# Varying a nanobody against the antirestriction protein ArdA

A histidine on a β-strand, with an aspartate as its neighbour and two tyrosines nearby, marked the site approached by this nanobody. The target was the antirestriction protein ArdA from Bacillota, possibly just one domain of it. Every structure and outcome here was computed, and none came from an assay.

Target sequence: MRIYIANIGKYNEGELVGAWFTPPVDYDEMTERIGLNDRYEEYAIHDYELPFEIDEYTPIEEVNRLCAIVEDLPEDIQDELSELLCCFSSIEDIRVIKRNPINKVKNG

Starting nanobody: QLQLVESGGGLVQAGGSLRLSCTASGRAIYMGWFRQGPGKEREFVALITRVGSSTYYADSVKGRFTISRDNAKNTLYLQMNSLKSEDTAVYYCAAIDGSSDYGNLFDYWGKGTRVTVSS

Predicted starting complex, target first:
């Protein structure tokens, strides 16, 4: 399991700054590696390799929590996650994985 | 090794529309379009992420061009509307597969597709 986290302020300036992290992601390590600071505060997930779906703006704390749930599952269940998710709609009803994306806070 | 193949180029009248496609042989974190006009250096056009629809456009094409991708087909699109003679160029698909850590340059390039906008 890993996620590619990007510095959004740099991205909006046309500079691609980011790195792969293995959850649990440490916030201070992320800040150092992708150059987050008072000028560049925001990050986003631009790619991932996870047994579940997430959105670009999913907080790393939520990713860390979901990955911990997966790691606590029996190994045979982990190997079948994609198939189980087809049958159960979410591992998180186990804990609800279908939480609505935060990616675009529209007017509603 | 990621291979990129563009298509959809052609001749179009000013004010017209054209859609470019780029099929990738594999996964990429970022895909984008660049172009090179006659006697000019290659310039950035648009960029999109794999996860979301986060997009970035050169100022010269904002509001006229729309980048999109279909991850199931590894295909990148560029919808070009309100075309101008200044948009005449060879358009290149480019990609970053994420093997580098920081400050990635586009490592993979297609051969390009020609777009000509006539008056």
């Amino acid at each position: 399991m890993r996620i590619y986290i990007a510095n959004i302020g740099k991205y909006n300036e046309g500079e691609l700054v980011g790195a792969w992290f293995t959850p649990p992601v440490d916030y201070d390590e992320m800040t150092e590696r992708i150059g987050l600071n008072d000028r560049y505060e925001e990050y986003a997930i631009h790619d991932y390799e996870l047994p579940f779906e997430i959105d670009e703006y999913t907080p790393i704390e939520e990713v860390n929590r979901l990955c911990a749930i997966v790691e606590d599952l029996p190994e045979d269940i982990q190997d079948e996650l994609s198939e189980l998710l087809c049958c159960f709609s979410s591992i998180e009803d186990i804990r609800v994985i279908k939480r609505n994306p935060i990616n675009k806070v529209k007017n509603g | 090794q990621l291979q990129l193949v563009e298509s959809g180029g052609g001749l179009v009248q000013a004010g017209g529309s054209l859609r470019l496609s780029c099929t990738a042989s594999g996964r990429a974190i970022y895909m984008g379009w660049f172009r090179q006009g006659p006697g000019k250096e290659r310039e950035f056009v648009a960029l999109i992420t794999r996860v979301g629809s986060s997009t970035y456009y050169a100022d010269s094409v904002k509001g006229r061009f729309t980048i999109s991708r279909d991850n199931a087909k590894n295909t990148l699109y560029l919808q070009m509307n309100s075309l101008k003679s200044e948009d005449t160029a060879v358009y290149y698909c480019a990609a970053i597969d994420g093997s580098s850590d920081y400050g990635n340059l586009f490592d993979y390039w297609g051969k390009g597709t020609r777009v000509t906008v006539s008056s």

Numbering runs sequentially along each chain and follows no antibody scheme. Each step mutated the parent, meaning the best design so far, and was compared with it. Mutated residues always belong to the nanobody.

## Step 1: p.Thr49Ala

This mutation was predicted to boost binding greatly, and the variant became the parent. Thr49 had rested against the target's helical Tyr11 and the strand histidine, His46, whereas alanine touched only His46. Nearby, nanobody Ser54 gained packing with Tyr11 and a hydrogen bond to His46, and nanobody Leu47 reached target Leu16. Removing a branched side chain probably let the surrounding surfaces settle closer together.

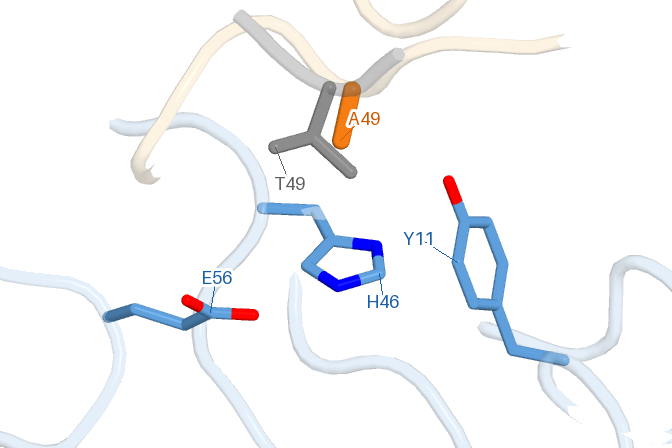
The p.Thr49Ala site, with the old side chain in gray, the new one in orange, and target Tyr11, His46 and Glu56 in blue. Here and below, any dashes link polar atoms that lie close in one sampled model; a bond that most other predictions lack is treated as absent in the text.

## Step 2: p.Ile96Val + p.Leu105Glu

The pair was expected to enhance affinity and was carried forward. Position 96 only grazed target Leu16 before and after, and neither residue at 105 held a lasting target contact. The backbone of nanobody Ala49 gained a hydrogen bond to target Tyr11, while nanobody Ser54 and Asn104 lost theirs to target His46 and Leu16, respectively. These contacts did not clearly explain the improvement.

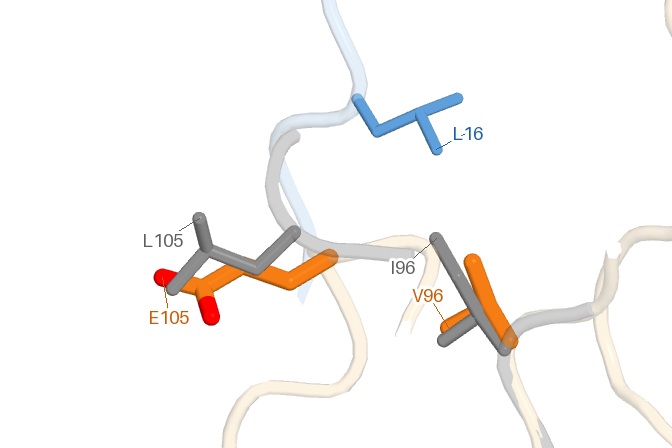
The p.Ile96Val + p.Leu105Glu mutations with target Leu16.

## Step 3: p.Asn104Tyr + p.Phe106Met

By the model, this variant was less likely to bind, so the parent stayed. Asn104 and Phe106 had both leaned on Leu16 in a target loop. Tyr104 made a backbone hydrogen bond to it instead, Met106 hardly reached it, and nanobody Ala49 lost its bond to target Tyr11. The leucine's nonpolar side chain may have been left less well covered.

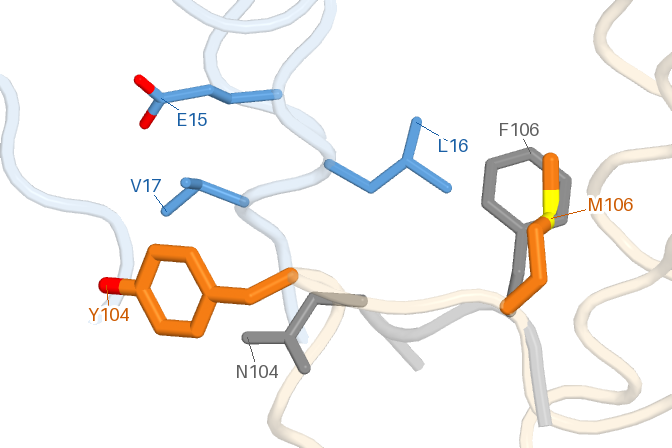
The p.Asn104Tyr + p.Phe106Met mutations near target Glu15, Leu16 and Val17, with the old binder laid onto the new pose.

## Step 4: p.Tyr102Arg + p.Gly103Arg

The two arginines were predicted to diminish binding and were dropped. Tyr102 had packed against Ala19 on a target strand, while Arg102 hydrogen-bonded to the target backbone at Gly18 and Arg33. Gly103 had skimmed target Tyr4, and Arg103 merely brushed target Glu15 and Leu16. Trading aromatic packing for flexible charges that found no salt bridge was plausibly a poor exchange.

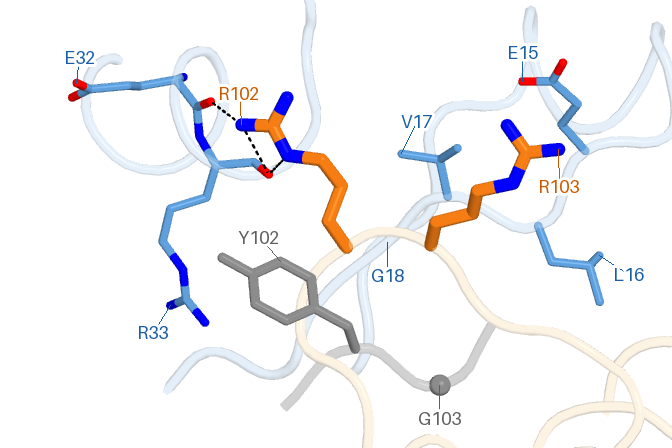
The p.Tyr102Arg + p.Gly103Arg mutations near target Glu15, Leu16, Gly18 and Arg33, with the old binder overlaid on the new pose.

## Step 5: p.Ser54Ile + p.Asp97Asn

These mutations were expected to reduce affinity, and the parent was retained. Isoleucine kept the contacts with target Tyr11 and added packing against target His46 and Glu56, but it lacked the hydroxyl through which Ser54 had bonded to Glu56. That acidic loop residue may prefer a polar partner. Position 97 made no stable target contact in either form, though an indirect effect remained possible.

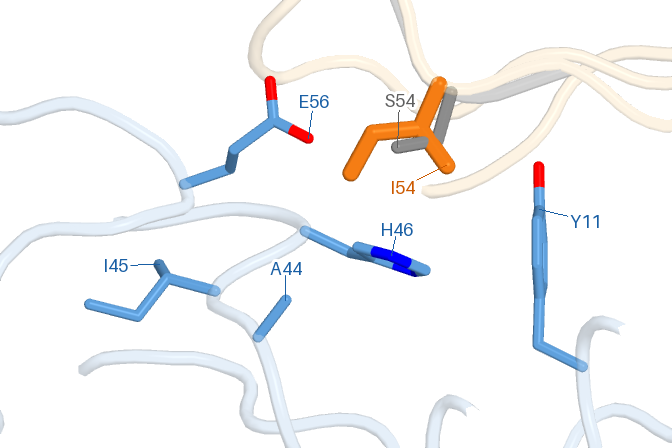
The p.Ser54Ile mutation among target Tyr11, His46 and Glu56.

## Step 6: p.Arg27His + p.Tyr30Asn

The model made this variant far less likely to bind, and it was set aside. Arg27 had formed salt bridges with target Asp47 and Glu49 and a hydrogen bond to the backbone of target Tyr48. His27 only packed and hydrogen-bonded with Asp47.

Tyr30 had nestled among target Tyr4, Tyr11, Leu16 and His46, hydrogen-bonding to the histidine, whereas the smaller Asn30 retained only Leu16. Both the lost charge pairing and the lost ring probably mattered, but their shares could not be separated.

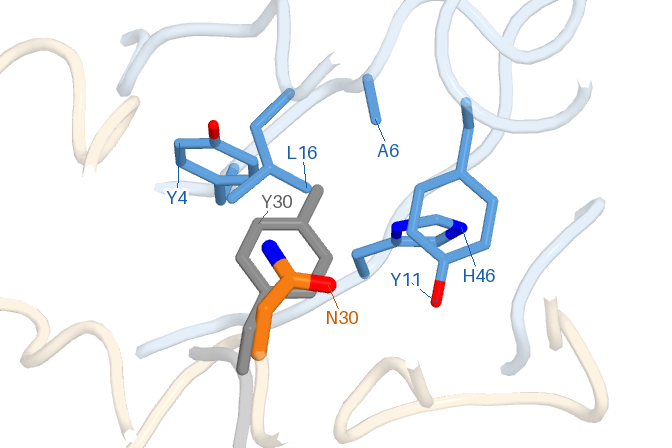
The p.Tyr30Asn mutation with target Tyr4, Tyr11, Leu16 and His46.

## Step 7: p.Val51Asn + p.Asn104Leu

Diminished binding was predicted for this pair, which was not kept. Val51 had lain along the target strand from Ile45 to Tyr48 and against the loop residues Asp55 and Glu56. Asn51 preserved the backbone pairing with His46 and bonded to the Ile45 backbone, but packed only against His46 and Tyr48. Leu104 added target Tyr4 to the existing Leu16 contact. The narrower packing at 51 may have outweighed these gains.

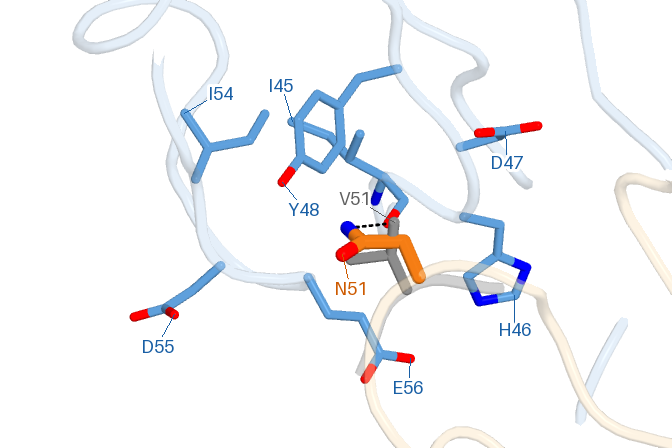
The p.Val51Asn mutation beside target Ile45 to Tyr48, Asp55 and Glu56.

## Step 8: p.Ile29Val + p.Gly103Ala

This combination was expected to reduce affinity, leaving the parent in place. Val29, one carbon smaller than isoleucine, still met target Tyr4, Trp20 and Asp47 but no longer reached His46. Ala103 gained a backbone hydrogen bond with target Leu16, while nanobody Asn104 lost its packing there. Again, a new hydrogen bond apparently failed to make up for looser packing.

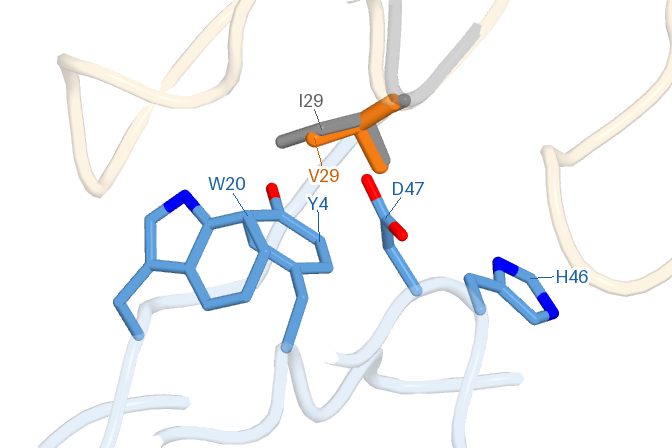
The p.Ile29Val mutation with target Tyr4, Trp20, His46 and Asp47.

## Step 9: p.Val51Gly

Glycine was predicted to diminish binding and was not adopted. Valine's broad packing and its backbone pairing with target His46 both disappeared, leaving only glancing contact with His46 and Glu56. This lone mutation suggested that valine both filled space and helped hold the backbone against the target strand.

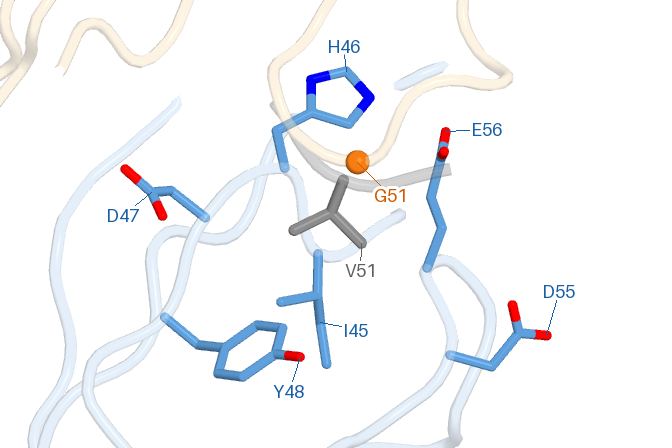
The p.Val51Gly mutation alongside target Ile45 to Tyr48, Asp55 and Glu56.

## Step 10: p.Ala28His

The variant was less likely to bind, by the model, and the parent stood. Like alanine, histidine scarcely met target Asp47, so its own contacts offered no explanation. Elsewhere, nanobody Ala49 lost its bond to target Tyr11 as nanobody Ser53 and Ser54 gained contacts, hinting at a shifted fit.

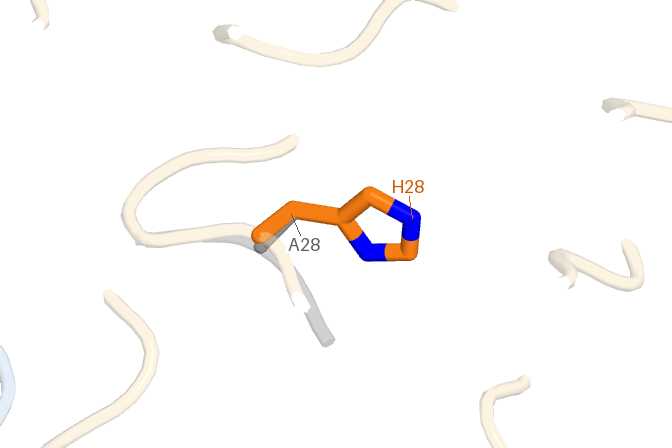
The p.Ala28His mutation, with no target residue close enough to be drawn.

## Step 11: p.Ala28Ile + p.Ser54Ile

Together these were expected to reduce affinity sharply, and neither was kept. Ile28 gave up alanine's faint contact with target Asp47, and Ile54 again replaced the hydrogen bond to target Glu56 with packing. As in step 5, nanobody Ile29 lost touch with target His46. The repetition cast suspicion on Ile54, although it was never tried alone.

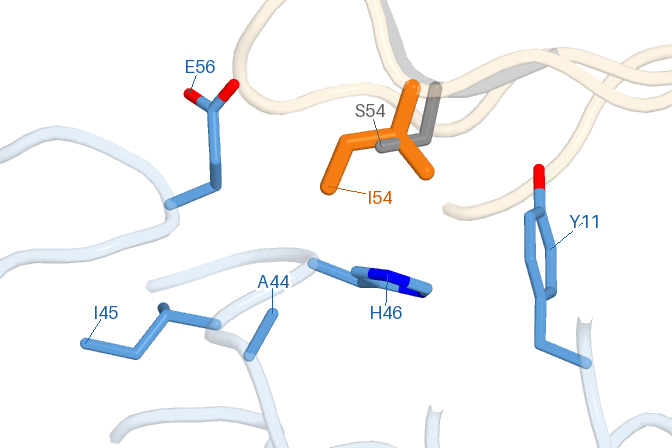
The p.Ser54Ile mutation near target Tyr11, Ile45, His46 and Glu56.

## Step 12: p.Ala49Ser + p.Ser53Gly

This variant was more likely to bind, by the model, and became the parent. Ser49 kept alanine's backbone hydrogen bond to target Tyr11 and its packing against target His46. Gly53 shed a marginal contact with target Glu56, and nanobody Arg50 stopped packing against target Asp47. No new contact accounted for the gain, though glycine may have eased the turn of the loop.

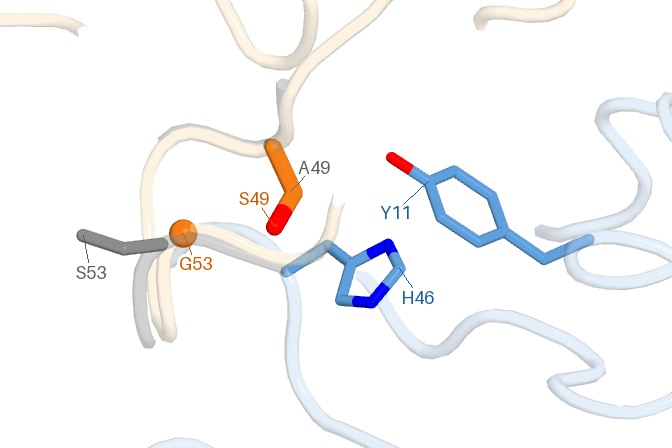
The p.Ala49Ser + p.Ser53Gly mutations with target Tyr11 and His46.

## Step 13: p.Gly52Arg

Arginine here was predicted to diminish binding greatly and was discarded. Despite its charge, it only brushed target Glu56, as glycine had. Nanobody Arg50 gained contacts, but nanobody Ser49 and Asp101 lost hydrogen bonds to target Tyr11 and Trp20, and nanobody Tyr102 left target Ala19. Glycine may have allowed a loop shape on which distant contacts depended.

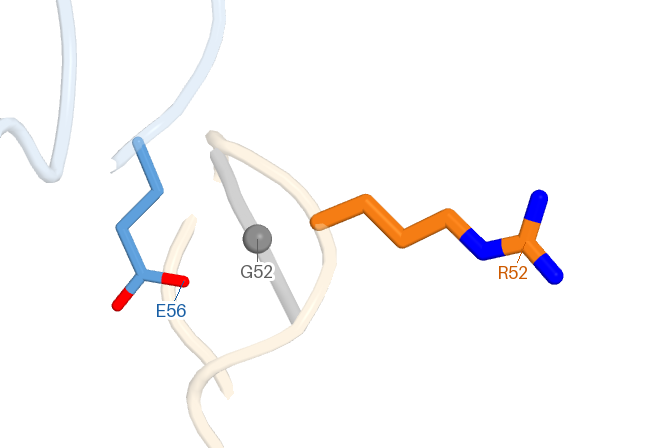
The p.Gly52Arg mutation with target Glu56.

## Step 14: p.Ser49Gln

Glutamine was expected to reduce affinity steeply, so serine stayed. Gln49 kept serine's contacts and added hydrogen bonds to target Tyr11, His46 and Glu56, plus packing against Tyr11. However, nanobody Ser54 lost its Tyr11 packing, and nanobody Asp101 and Tyr102 lost bonds to target Trp20 and Tyr4. Like threonine, the larger side chain probably obstructed a close fit elsewhere.

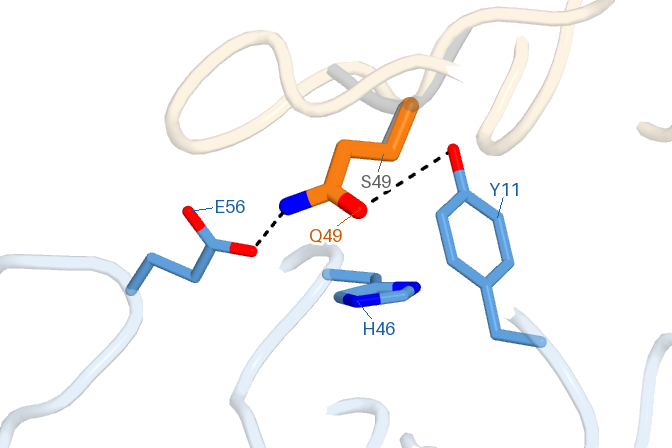
The p.Ser49Gln mutation among target Tyr11, His46 and Glu56.

## Step 15: p.Arg27Tyr + p.Val51Asn

By the model, this variant was far less likely to bind, and it was not carried forward. Tyr27 packed and hydrogen-bonded with target Asp47, but lost arginine's salt bridge and its bond to the target Tyr48 backbone. Asn51 showed the same reduced packing as in step 7. A neutral ring seemed a poor substitute for a positive charge, though both mutations could have contributed.

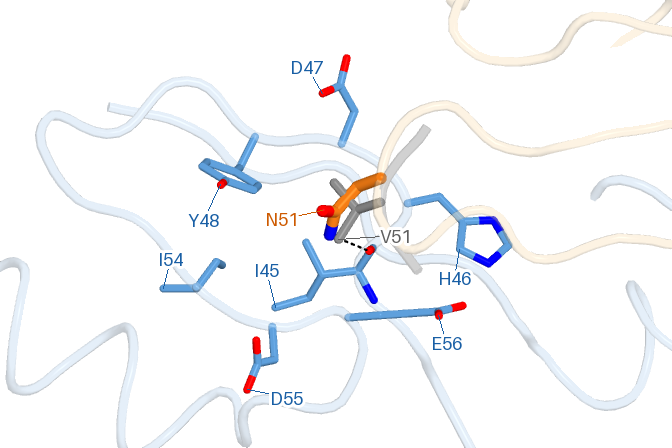
The p.Val51Asn mutation with target Ile45 to Tyr48, Asp55 and Glu56.

## Step 16: p.Arg27Gln + p.Ser49Gly

The pair was predicted to diminish binding severely, and the parent remained. Gln27 held neither target Asp47 nor Tyr48. Gly49 lost the packing against target His46 and the bond to target Tyr11, which it now only grazed. Either loss could have driven the decline.

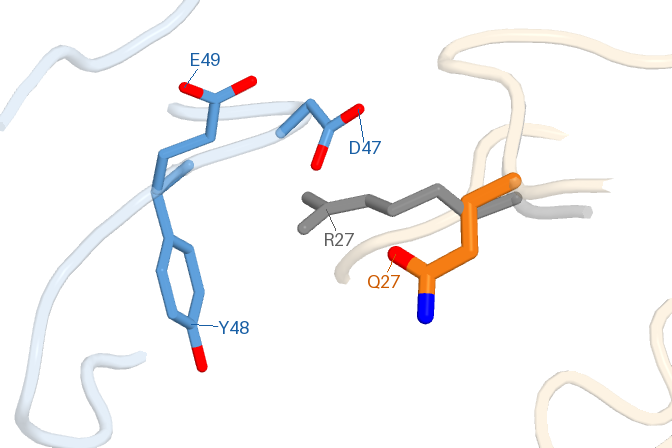
The p.Arg27Gln mutation with target Asp47, Tyr48 and Glu49.

## The resulting design: p.Thr49Ser + p.Ser53Gly + p.Ile96Val + p.Leu105Glu

The variant from step 12 ranked highest in the series. By the model, it was far more likely to bind than the starting nanobody, and its interface was predicted with confidence.

Final nanobody: QLQLVESGGGLVQAGGSLRLSCTASGRAIYMGWFRQGPGKEREFVALISRVGGSTYYADSVKGRFTISRDNAKNTLYLQMNSLKSEDTAVYYCAAVDGSSDYGNEFDYWGKGTRVTVSS

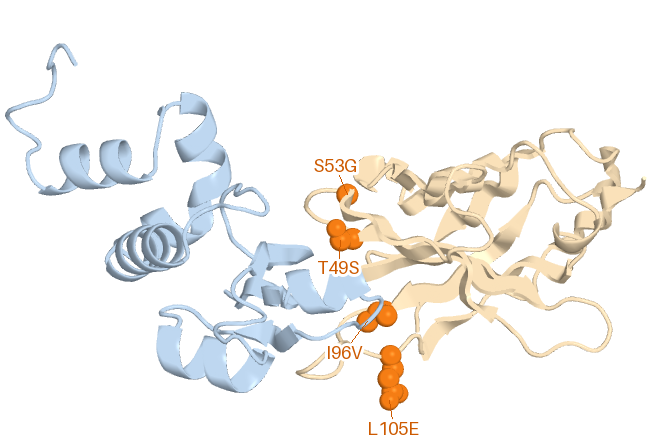
The whole final complex, with the target in pale blue, the nanobody in pale orange and the side chains that differ from the start as orange spheres.

## What the predictions favored

Along the target strand bearing His46 and Asp47, the predictions favored positive charge beside close packing. Nanobody Arg27 and Arg50 paired with Asp47, while the branched, nonpolar Ile29 and Val51 and the aromatic Tyr30 surrounded His46. Further along the nanobody, backbone hydrogen bonds held target Tyr4 and Trp20, and Asn104 and Phe106 covered target Leu16.

Near target Tyr11, the favored nanobody residues were small: alanine or serine at 49, glycine at 52, and a serine at 54 whose hydroxyl could reach target Glu56. Single mutations supported the preferences at 49, 51 and 52, and for alanine at 28. The others rested on paired mutations or contacts alone.

The predictions argued against bulk at nanobody positions 28, 49 and 52, against removing the charge at 27, and against shrinking 29, 30 or 51. Extra hydrogen bonds were a poor guide whenever they came at the cost of packing or of the fit elsewhere.